The target was a zinc-finger domain-containing protein from a Planctomycetota bacterium, annotated as a transcription factor, and the sequence used may be a single domain of it. The binding site combined a largely hydrophobic helical stretch with neighbouring strands and loops. The binder was a nanobody, numbered here sequentially along its chain rather than by an antibody scheme.

Target sequence: MAKPFLIYVKQCPVCGDGLCRVRVCHDLQRGRLTGCILCDECETVWTDPTLKQKFLRGKVEGTPCCPDCGQSLWEPNSHWADIPEVCLLGWYDSVQIVRKENRDQIV

Starting nanobody: QVQLQESGGGLVQPGGSLRLSCAASGSISSIYIMGWYRQTPGNQRELVATITSNGRTYYADSLKGRFTISRENAENTVYLQMNSLKPEDTAIYYCKYLERLAPRGFTVYWGQGTQVTVSS

Computed backbone of the complex, before any changes:
């Protein structure tokens, strides 16, 4: 699915280099999707946009894991949230949304 | 479980109008979002418009003023009114339904798509 927007909470307070972005994973046990926050550089995981509830078991063998189901937070089991998903999670007012202007750069 | 029924697509001349419908049936949540995405061959689906169960709307910037999303309260049906249609609006239009199941848990359903063709 195209990602015409960059959606993030803020610059990562752990590493200072990445953005804390909304990540959606497929919870295969429950048959549903779940949301969390993932830094796109250091891969620190939080359970919500306050960035107060750090997920202490956020990595297994170097792979960031979903707080709810333990699956990898990288494709194919997950994706960066789109705007409707952020809204449904109740996090729309907690994020910055930046539109990408060039269609060829939307991934 | 939710099922989506789309209708209203078809062939129309440039400058014309179409109204798409998407009816959601089954176990409908009190907290949901419905909306429309579109897809052209060789490209990924792009967001067109969404509306929440409490009436908040969002539109892709390129479509402002031409398309209107609305909701029928009693029937869990959303409509996309498309005016001033251009050839670049030609695409398969997909209805999407998202519902919240838990504080961070949700489910997504997609319709099968309806073709909109804008051609002279």
């Amino acid at each position: 699915m195209a990602k015409p927007f960059l959606i993030y909470v803020k610059q990562c307070p752990v590493c200072g280099d990445g953005l804390c972005r909304v990540r959606v994973c497929h919870d295969l046990q429950r048959g549903r999707l779940t949301g969390c926050i993932l830094c796109d550089e250091c891969e620190t995981v939080w359970t919500d946009p306050t960035l107060k509830q750090k997920f202490l078991r956020g990595k297994v063998e170097g792979t960031p894991c979903c707080p709810d189901c333990g699956q990898s937070l990288w494709e194919p089991n997950s994706h960066w949230a789109d705007i409707p998903e952020v809204c449904l999670l109740g996090w729309y007012d907690s994020v910055q949304i930046v539109r990408k202007e060039n269609r060829d750069q939307i991934v | 479980q939710v099922q989506l029924q789309e209708s209203g697509g078809g062939l129309v001349q440039p400058g014309g109008s179409l109204r798409l419908s998407c009816a959601a049936s089954g176990s409908i949540s009190s907290i949901y979002i419905m909306g429309w995405y579109r897809q052209t061959p060789g490209n990924q689906r792009e967001l067109v418009a969404t509306i929440t169960s409490n009436g908040r709307t969002y539109y892709a910037d390129s479509l402002k003023g031409r398309f209107t999303i609305s909701r029928e309260n009693a029937e869990n049906t959303v409509y996309l009114q498309m005016n001033s249609l251009k050839p670049e609006d030609t695409a398969i239009y997909y209805c999407k339904y998202l519902e919240r199941l838990a504080p961070r848990g949700f489910t997504v359903y997609w319709g099968q798509g309806t073709q909109v063709t804008v051609s002279s």

All structures and binding outcomes below were computational predictions, and none was measured. In the starting model, the nanobody's CDR3 lay across the target's helical residues Pro84, Glu85, Leu88 and Leu89 and made backbone hydrogen bonds with the strand running from Leu33 to Gly35. CDR1, CDR2 and the framework met the target around Asp82 to Leu88. Each round was made on, and compared with, the best design so far, called the parent.

Round 1 tested Tyr58Ala in CDR2, where the tyrosine had packed against target Ile83. The variant scored below the parent. Alanine made no lasting contact with the target, probably because a methyl group could not reach the surface that the ring had covered.

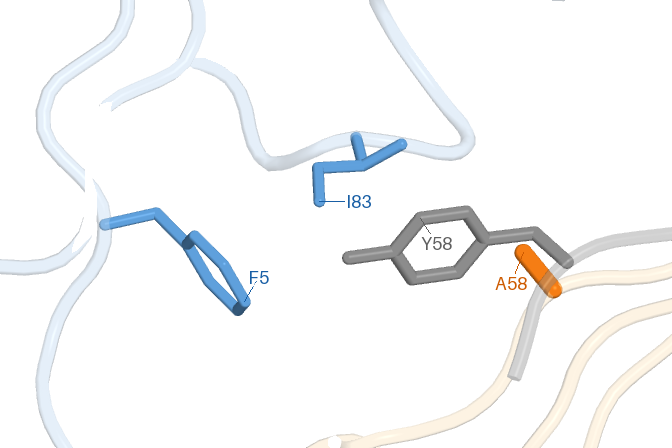
Tyr58Ala beside target Phe5 and Ile83, with the old side chain in gray, the new one in orange and target residues in blue. Here and below, any dashes link polar atoms that lie close in one sampled model; the text counts only contacts that most of the models share.

Round 2 made the replacement Leu98Ile in CDR3. The leucine had rested on target Pro84, Glu85 and Leu88. By the score, the variant was far inferior, and it could not be docked with confidence. Isoleucine is just as large and hydrophobic but branches next to the backbone, so shape was the likely problem.

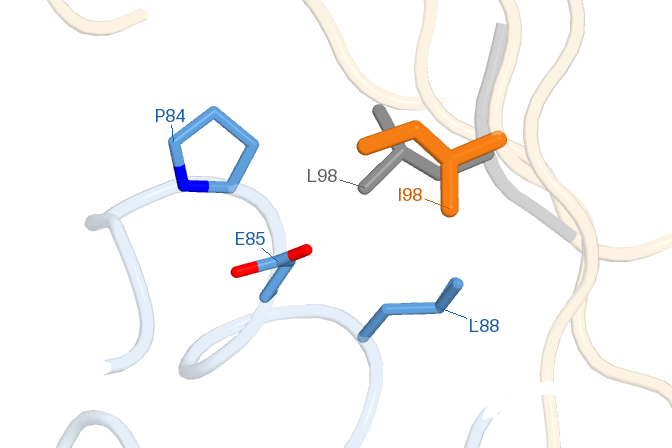
Leu98Ile with target Pro84, Glu85 and Leu88.

In round 3, Glu99Ser replaced a CDR3 residue that only grazed target Leu88. It scored below the parent. Serine grazed the same leucine, but the binder's Arg104 lost its packing on target Gly35 and Thr47. The glutamate may have helped to hold the loop in shape.

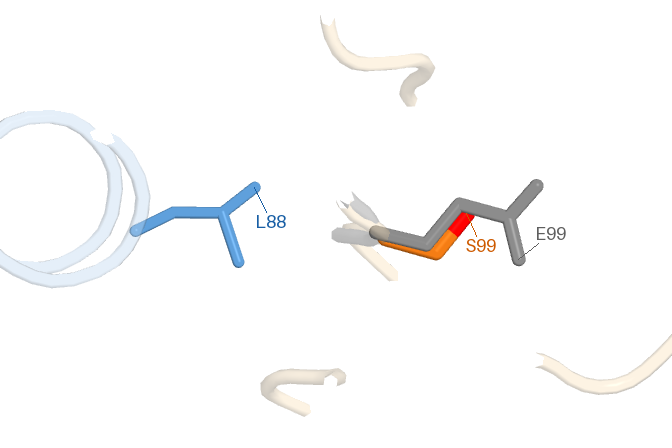
Glu99Ser near target Leu88.

Round 4 combined Ile33Gln/Ala102Arg/Phe106Gly. In CDR1, Ile33 had packed on target Pro84, Cys87 and Leu88, while in CDR3, Ala102 had brushed target Arg32. Phe106, also in CDR3, had nestled among target Val24, Leu33, Glu85, Leu88 and Leu89, with a backbone hydrogen bond to that Leu33. The combination fell far below the parent and gave no reliable pose. Losing the ring was a plausible cause, but so were the lost CDR1 packing and a positive charge beside Arg32.

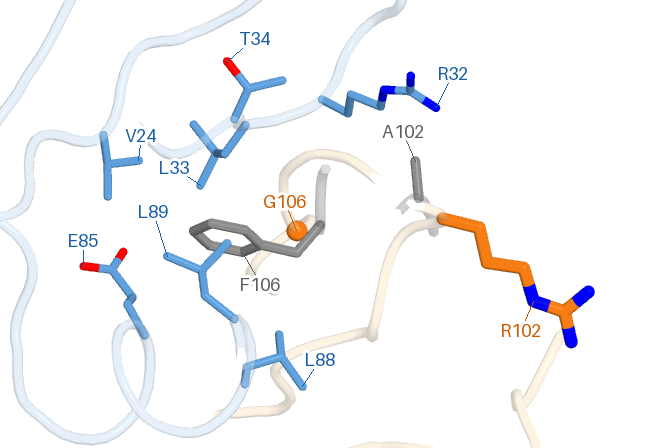
Phe106Gly and Ala102Arg, with the variant laid onto the earlier pose, near target Val24, Arg32, Leu33, Leu88 and Leu89.

Round 5 tried Leu98Phe/Arg104Thr/Phe106Leu, all in CDR3. Leu98 had lain on the target helix and Phe106 in the pocket between helix and strands. Arg104 had hydrogen-bonded to the backbone of target Gly35 and Thr47, packed on both and on Trp91, and formed a salt bridge with Asp68. This variant was far inferior by the score, with no dependable placement. So much of the loop's contact surface had changed that no single replacement could be blamed.

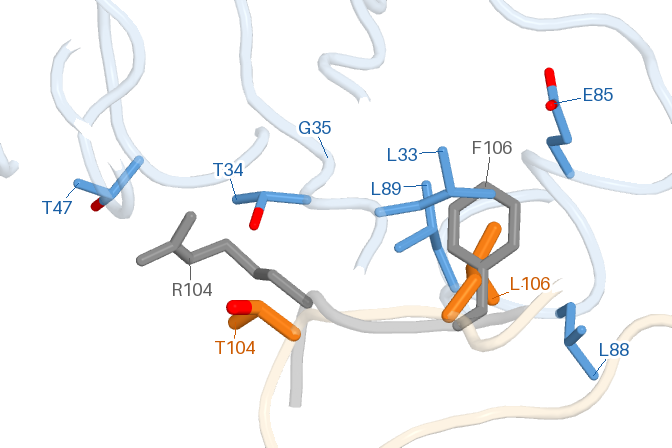
Phe106Leu and Arg104Thr with target Leu33, Gly35, Thr47, Leu88 and Leu89.

Round 6 added a hydroxyl, through Phe106Tyr, to the ring seated among target Val24, Leu33, Leu88 and Leu89. The result scored below the parent, and its pose was uncertain. The mostly nonpolar pocket may have offered neither room nor a good hydrogen-bond partner for the extra group.

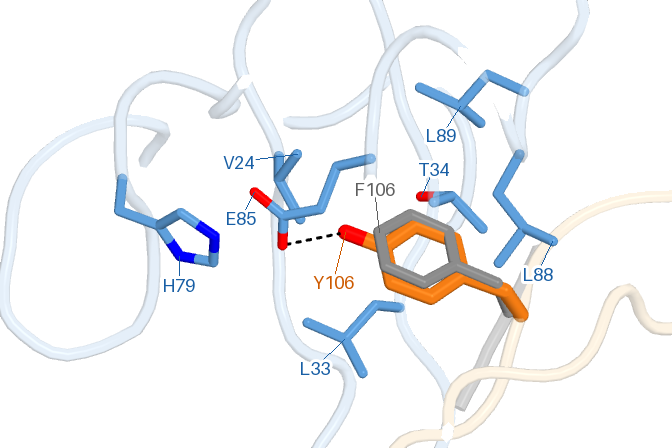
Phe106Tyr among target Val24, Leu33, His79, Glu85, Leu88 and Leu89.

In round 7, Lys96Trp replaced the lysine at the base of CDR3 that had formed a salt bridge with target Asp82. The score rated it inferior. Tryptophan packed on target Pro84 instead, which apparently did not repay the loss of a charged partner for the aspartate.

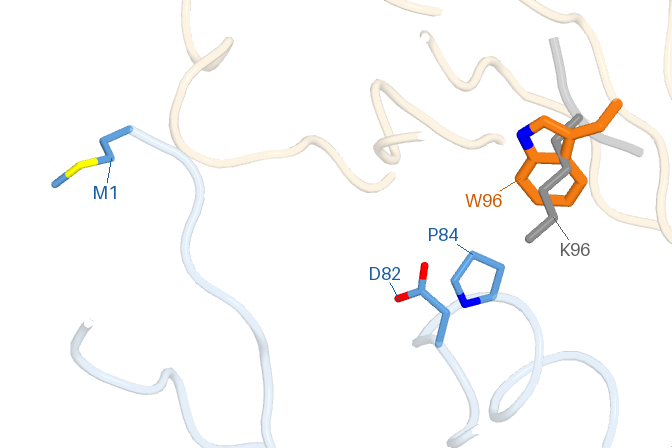
Lys96Trp with target Met1, Asp82 and Pro84.

Round 8 tested Ala102Asp, where the alanine had made only glancing contact with target Arg32. The variant scored above the parent and took its place. Asp102 formed a salt bridge with Arg32, and the binder's Thr107 gained a hydrogen bond to the backbone of target Gly31. Binder Leu101 stopped packing on Arg32, and Arg104 lost some contact with target Gly35, but the new charge pair seemed to outweigh those losses.

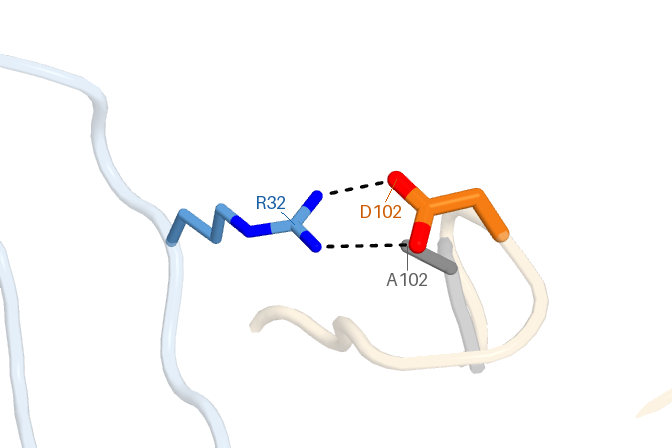
Ala102Asp beside target Arg32.

Round 9 introduced Gly105Lys in CDR3, where the glycine had skimmed target Arg32, Leu33 and Thr34. It was inferior by the score. The lysine reached target Asp68 for a salt bridge, but also brought its positive charge close to Arg32. Binder Leu101 packed on that arginine again, while the Asp102 salt bridge and the Thr107 hydrogen bond disappeared. The new ion pair probably cost more than it supplied.

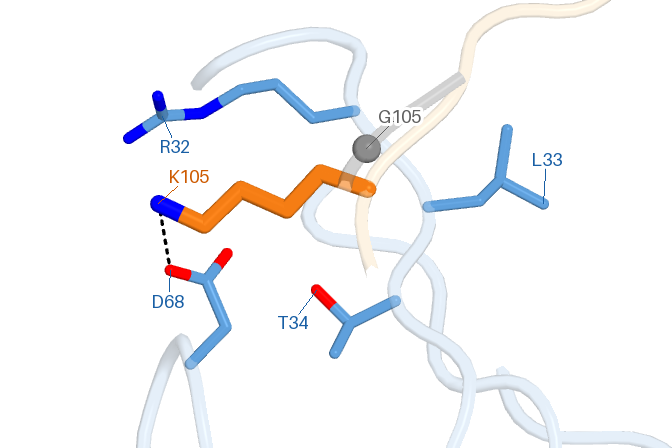
Gly105Lys with target Arg32, Leu33, Thr34 and Asp68.

Round 10 returned to the CDR2 tyrosine that lay against target Ile83, this time with Tyr58Arg. The variant came in below the parent. Arginine packed on and hydrogen-bonded to target Tyr92 instead. Together with the alanine result, this suggested that covering Ile83 was the useful job of this position.

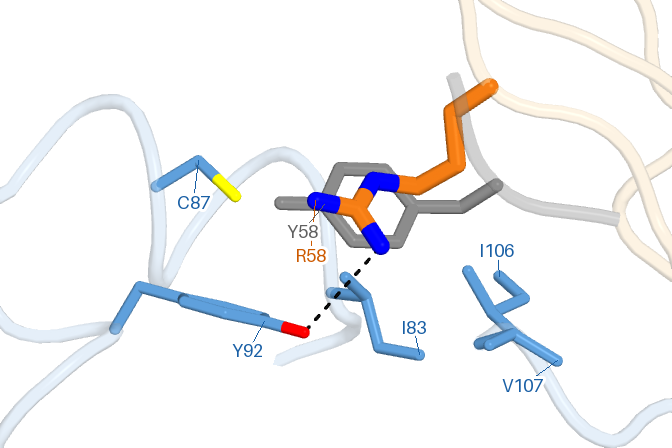
Tyr58Arg with target Ile83, Cys87 and Tyr92.

In round 11, Leu98Met replaced the leucine on target Pro84, Glu85 and Leu88. It was superior by the score and became the parent. Methionine packed on Pro84 and Leu88 and added no new partner, so the contacts alone did not explain the gain. Its flexible, unbranched chain may have fitted the helix better, which would also agree with the poor showing of isoleucine.

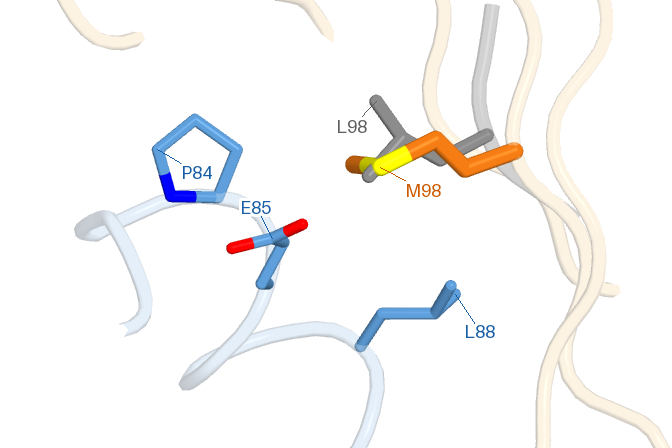
Leu98Met against target Pro84, Glu85 and Leu88.

Round 12 combined Tyr58Arg/Glu99Leu/Thr107Phe. In this parent, Tyr58 had packed on target Phe5 and Ile83, Glu99 had grazed Leu88, and Thr107 in CDR3 had hydrogen-bonded to the backbone of Gly31. The set scored far below the parent. Phe107 packed on target Gly31 and Arg32, and Leu99 still grazed Leu88, but Arg58 hardly reached Ile83. The framework's Tyr37 and Leu47 lost their contacts with target Asp82 and Pro84, and binder Arg104 lost its backbone bond to Gly35 and sat near the like-charged Arg32. Tyr58Arg had already been unfavorable alone, though such widespread loosening could have involved the other replacements too.

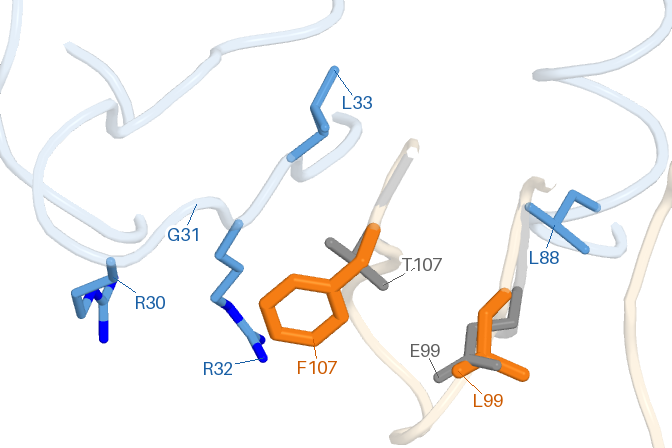
Thr107Phe and Glu99Leu with target Arg30, Gly31, Arg32, Leu33 and Leu88.

Round 13 tried Arg56Met/Arg104Tyr/Thr107Leu. Arg56 in CDR2 had no persistent target contact. Arg104 had packed on target Thr47 and shared a backbone hydrogen bond with Gly35, and Thr107 had bonded to Gly31. The variant scored above the parent and was carried forward. Tyr104 kept the backbone bond, hydrogen-bonded to target Asp48 and packed on Asp48 and Trp91. Met56 stayed clear of the target, and Leu107 only brushed Gly31, Arg32 and Leu33. The tyrosine offered the most visible explanation, but none of these replacements was tested alone.

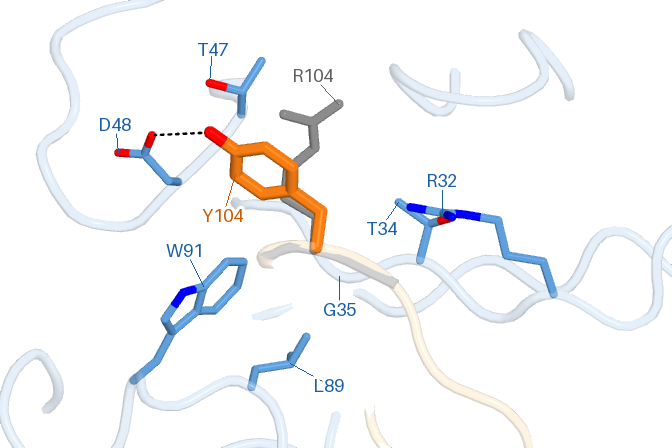
Arg104Tyr with target Gly35, Thr47, Asp48 and Trp91.

Round 14 tested Phe106Leu by itself, at the ring that had packed on target Val24, Leu33, Glu85, Leu88 and Leu89. The score placed it far below the parent. Leucine kept the backbone bond to Leu33 and most of the packing partners, and binder Lys96 gained a salt bridge with Glu85, but contact with Val24 was gone. The smaller side chain probably left the pocket underfilled.

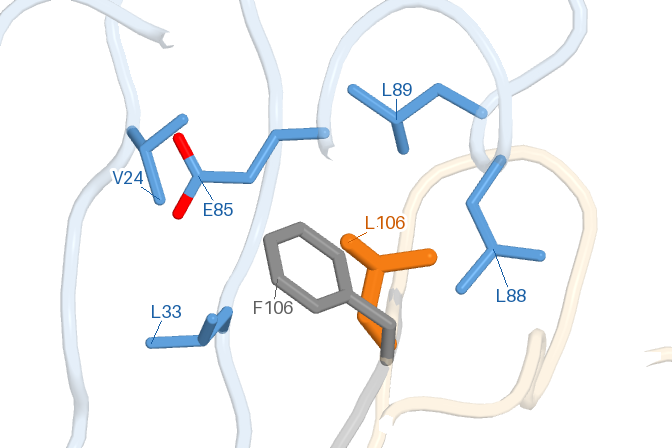
Phe106Leu among target Val24, Leu33, Glu85, Leu88 and Leu89.

In round 15, Leu101Tyr replaced a CDR3 leucine that by then only lightly touched target Arg32. The variant was inferior by the score. Tyrosine packed on and hydrogen-bonded to Arg32, and binder Leu107 also packed there, but the Asp102 salt bridge was lost. These neighbours appeared to compete for an arginine that was better paired with the aspartate.

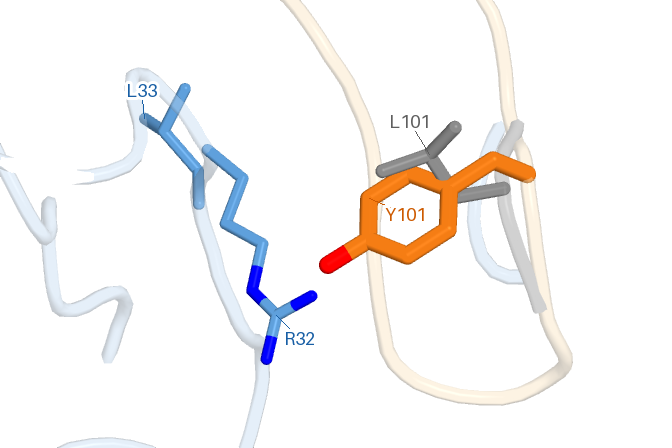
Leu101Tyr with target Arg32 and Leu33.

Round 16 made Met98Leu/Gly105Thr/Phe106Arg. Met98 had packed on target Pro84, Glu85 and Leu88, Gly105 had skimmed Arg32, Leu33, Thr34 and Leu89, and Phe106 had filled the pocket. The variant scored far below the parent and had no trustworthy pose. A charge in the pocket was the likeliest cause, although undoing the methionine and adding a branched residue at 105 may have contributed.

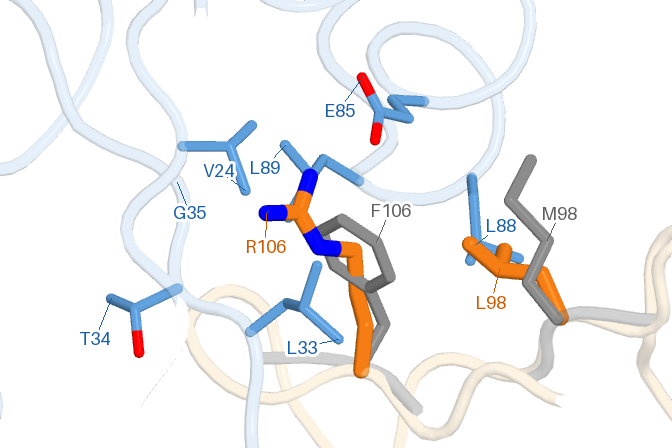
Phe106Arg and Met98Leu, with the variant laid onto the earlier pose, near target Val24, Leu33, Glu85, Leu88 and Leu89.

Round 17 combined Glu99Asp/Gly105Met/Leu107Gln at positions with only light contacts. Glu99 had lain near target Leu88, Gly105 along Arg32 to Thr34 and Leu89, and Leu107 along Gly31 to Leu33. By the score it was far inferior. Asp99 and Gln107 remained marginal, while Met105 packed on target Arg32 and Thr34. As with lysine at 105, binder Leu101 settled on Arg32 and the Asp102 salt bridge vanished. A side chain at 105 may therefore have disturbed this corner, though its share of the loss was not isolated.

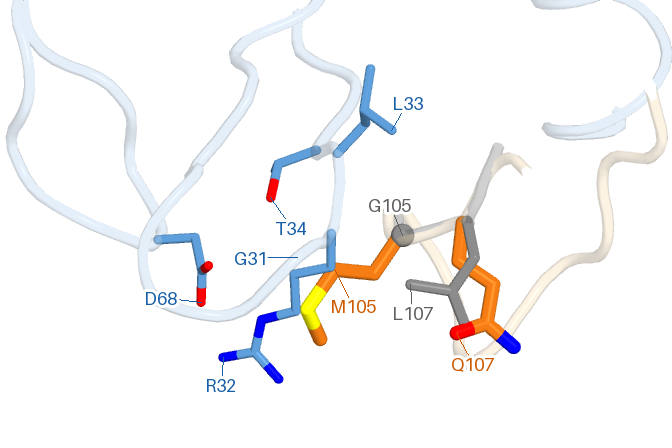
Gly105Met and Leu107Gln with target Gly31, Arg32, Leu33, Thr34 and Asp68.

Round 18 applied Phe106Arg alone to the ring lodged between the target's helix and its Val24 and Leu33. It scored far below the parent, and no convincing pose emerged. This replacement was thus enough by itself to unsettle the modelled complex, presumably because burying a charge among nonpolar residues was costly even with target Glu85 nearby.

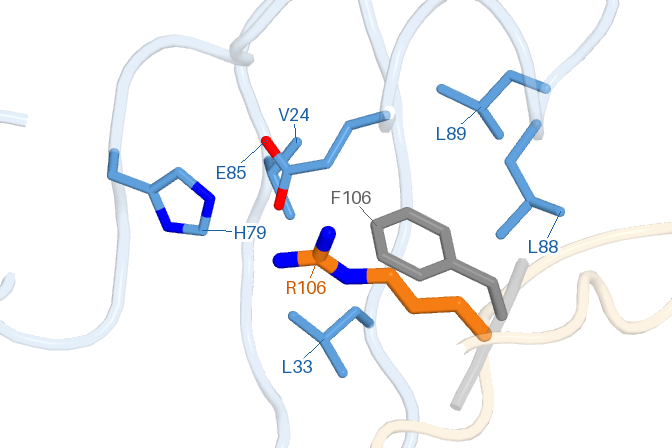
Phe106Arg, with the variant laid onto the earlier pose, among target Val24, Leu33, His79, Glu85, Leu88 and Leu89.

The best design overall was the one from round 13, carrying Arg56Met/Leu98Met/Ala102Asp/Arg104Tyr/Thr107Leu. It was far superior to the starting nanobody by the score, and its interface was predicted with confidence.

Final nanobody: QVQLQESGGGLVQPGGSLRLSCAASGSISSIYIMGWYRQTPGNQRELVATITSNGMTYYADSLKGRFTISRENAENTVYLQMNSLKPEDTAIYYCKYMERLDPYGFLVYWGQGTQVTVSS

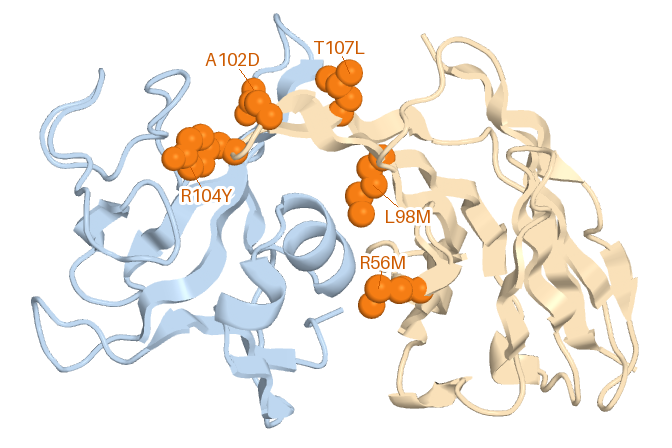
The whole final complex, with the target in pale blue, the binder in pale orange and the side chains that differ from the start as orange spheres.

The predictions favored an interface built on CDR3. Its anchor was phenylalanine at binder position 106, filling the pocket of target Val24, Leu33, Leu88 and Leu89 while its backbone paired with Leu33. They also favored flexible, hydrophobic methionine at 98 against target Pro84 and Leu88, and aspartate at 102 opposite target Arg32. Tyrosine at 104 suited target Asp48 and Trp91, although it was only tested alongside other replacements. Outside CDR3, Tyr58 covered target Ile83, supported by binder Ile33 on Leu88, Leu47 and Thr50 on Pro84, Tyr37 on Asp82, and Asp61 on Phe5 and Arg99.

The predictions also favored keeping the binder's Lys96, Glu99 and Gly105, even though none was a prominent contact in the final model. They disfavored a smaller, more polar or charged side chain at 106, branching next to the backbone at 98, and bulky residues at 101 or 105 that drew target Arg32 away from its salt bridge with the binder's Asp102.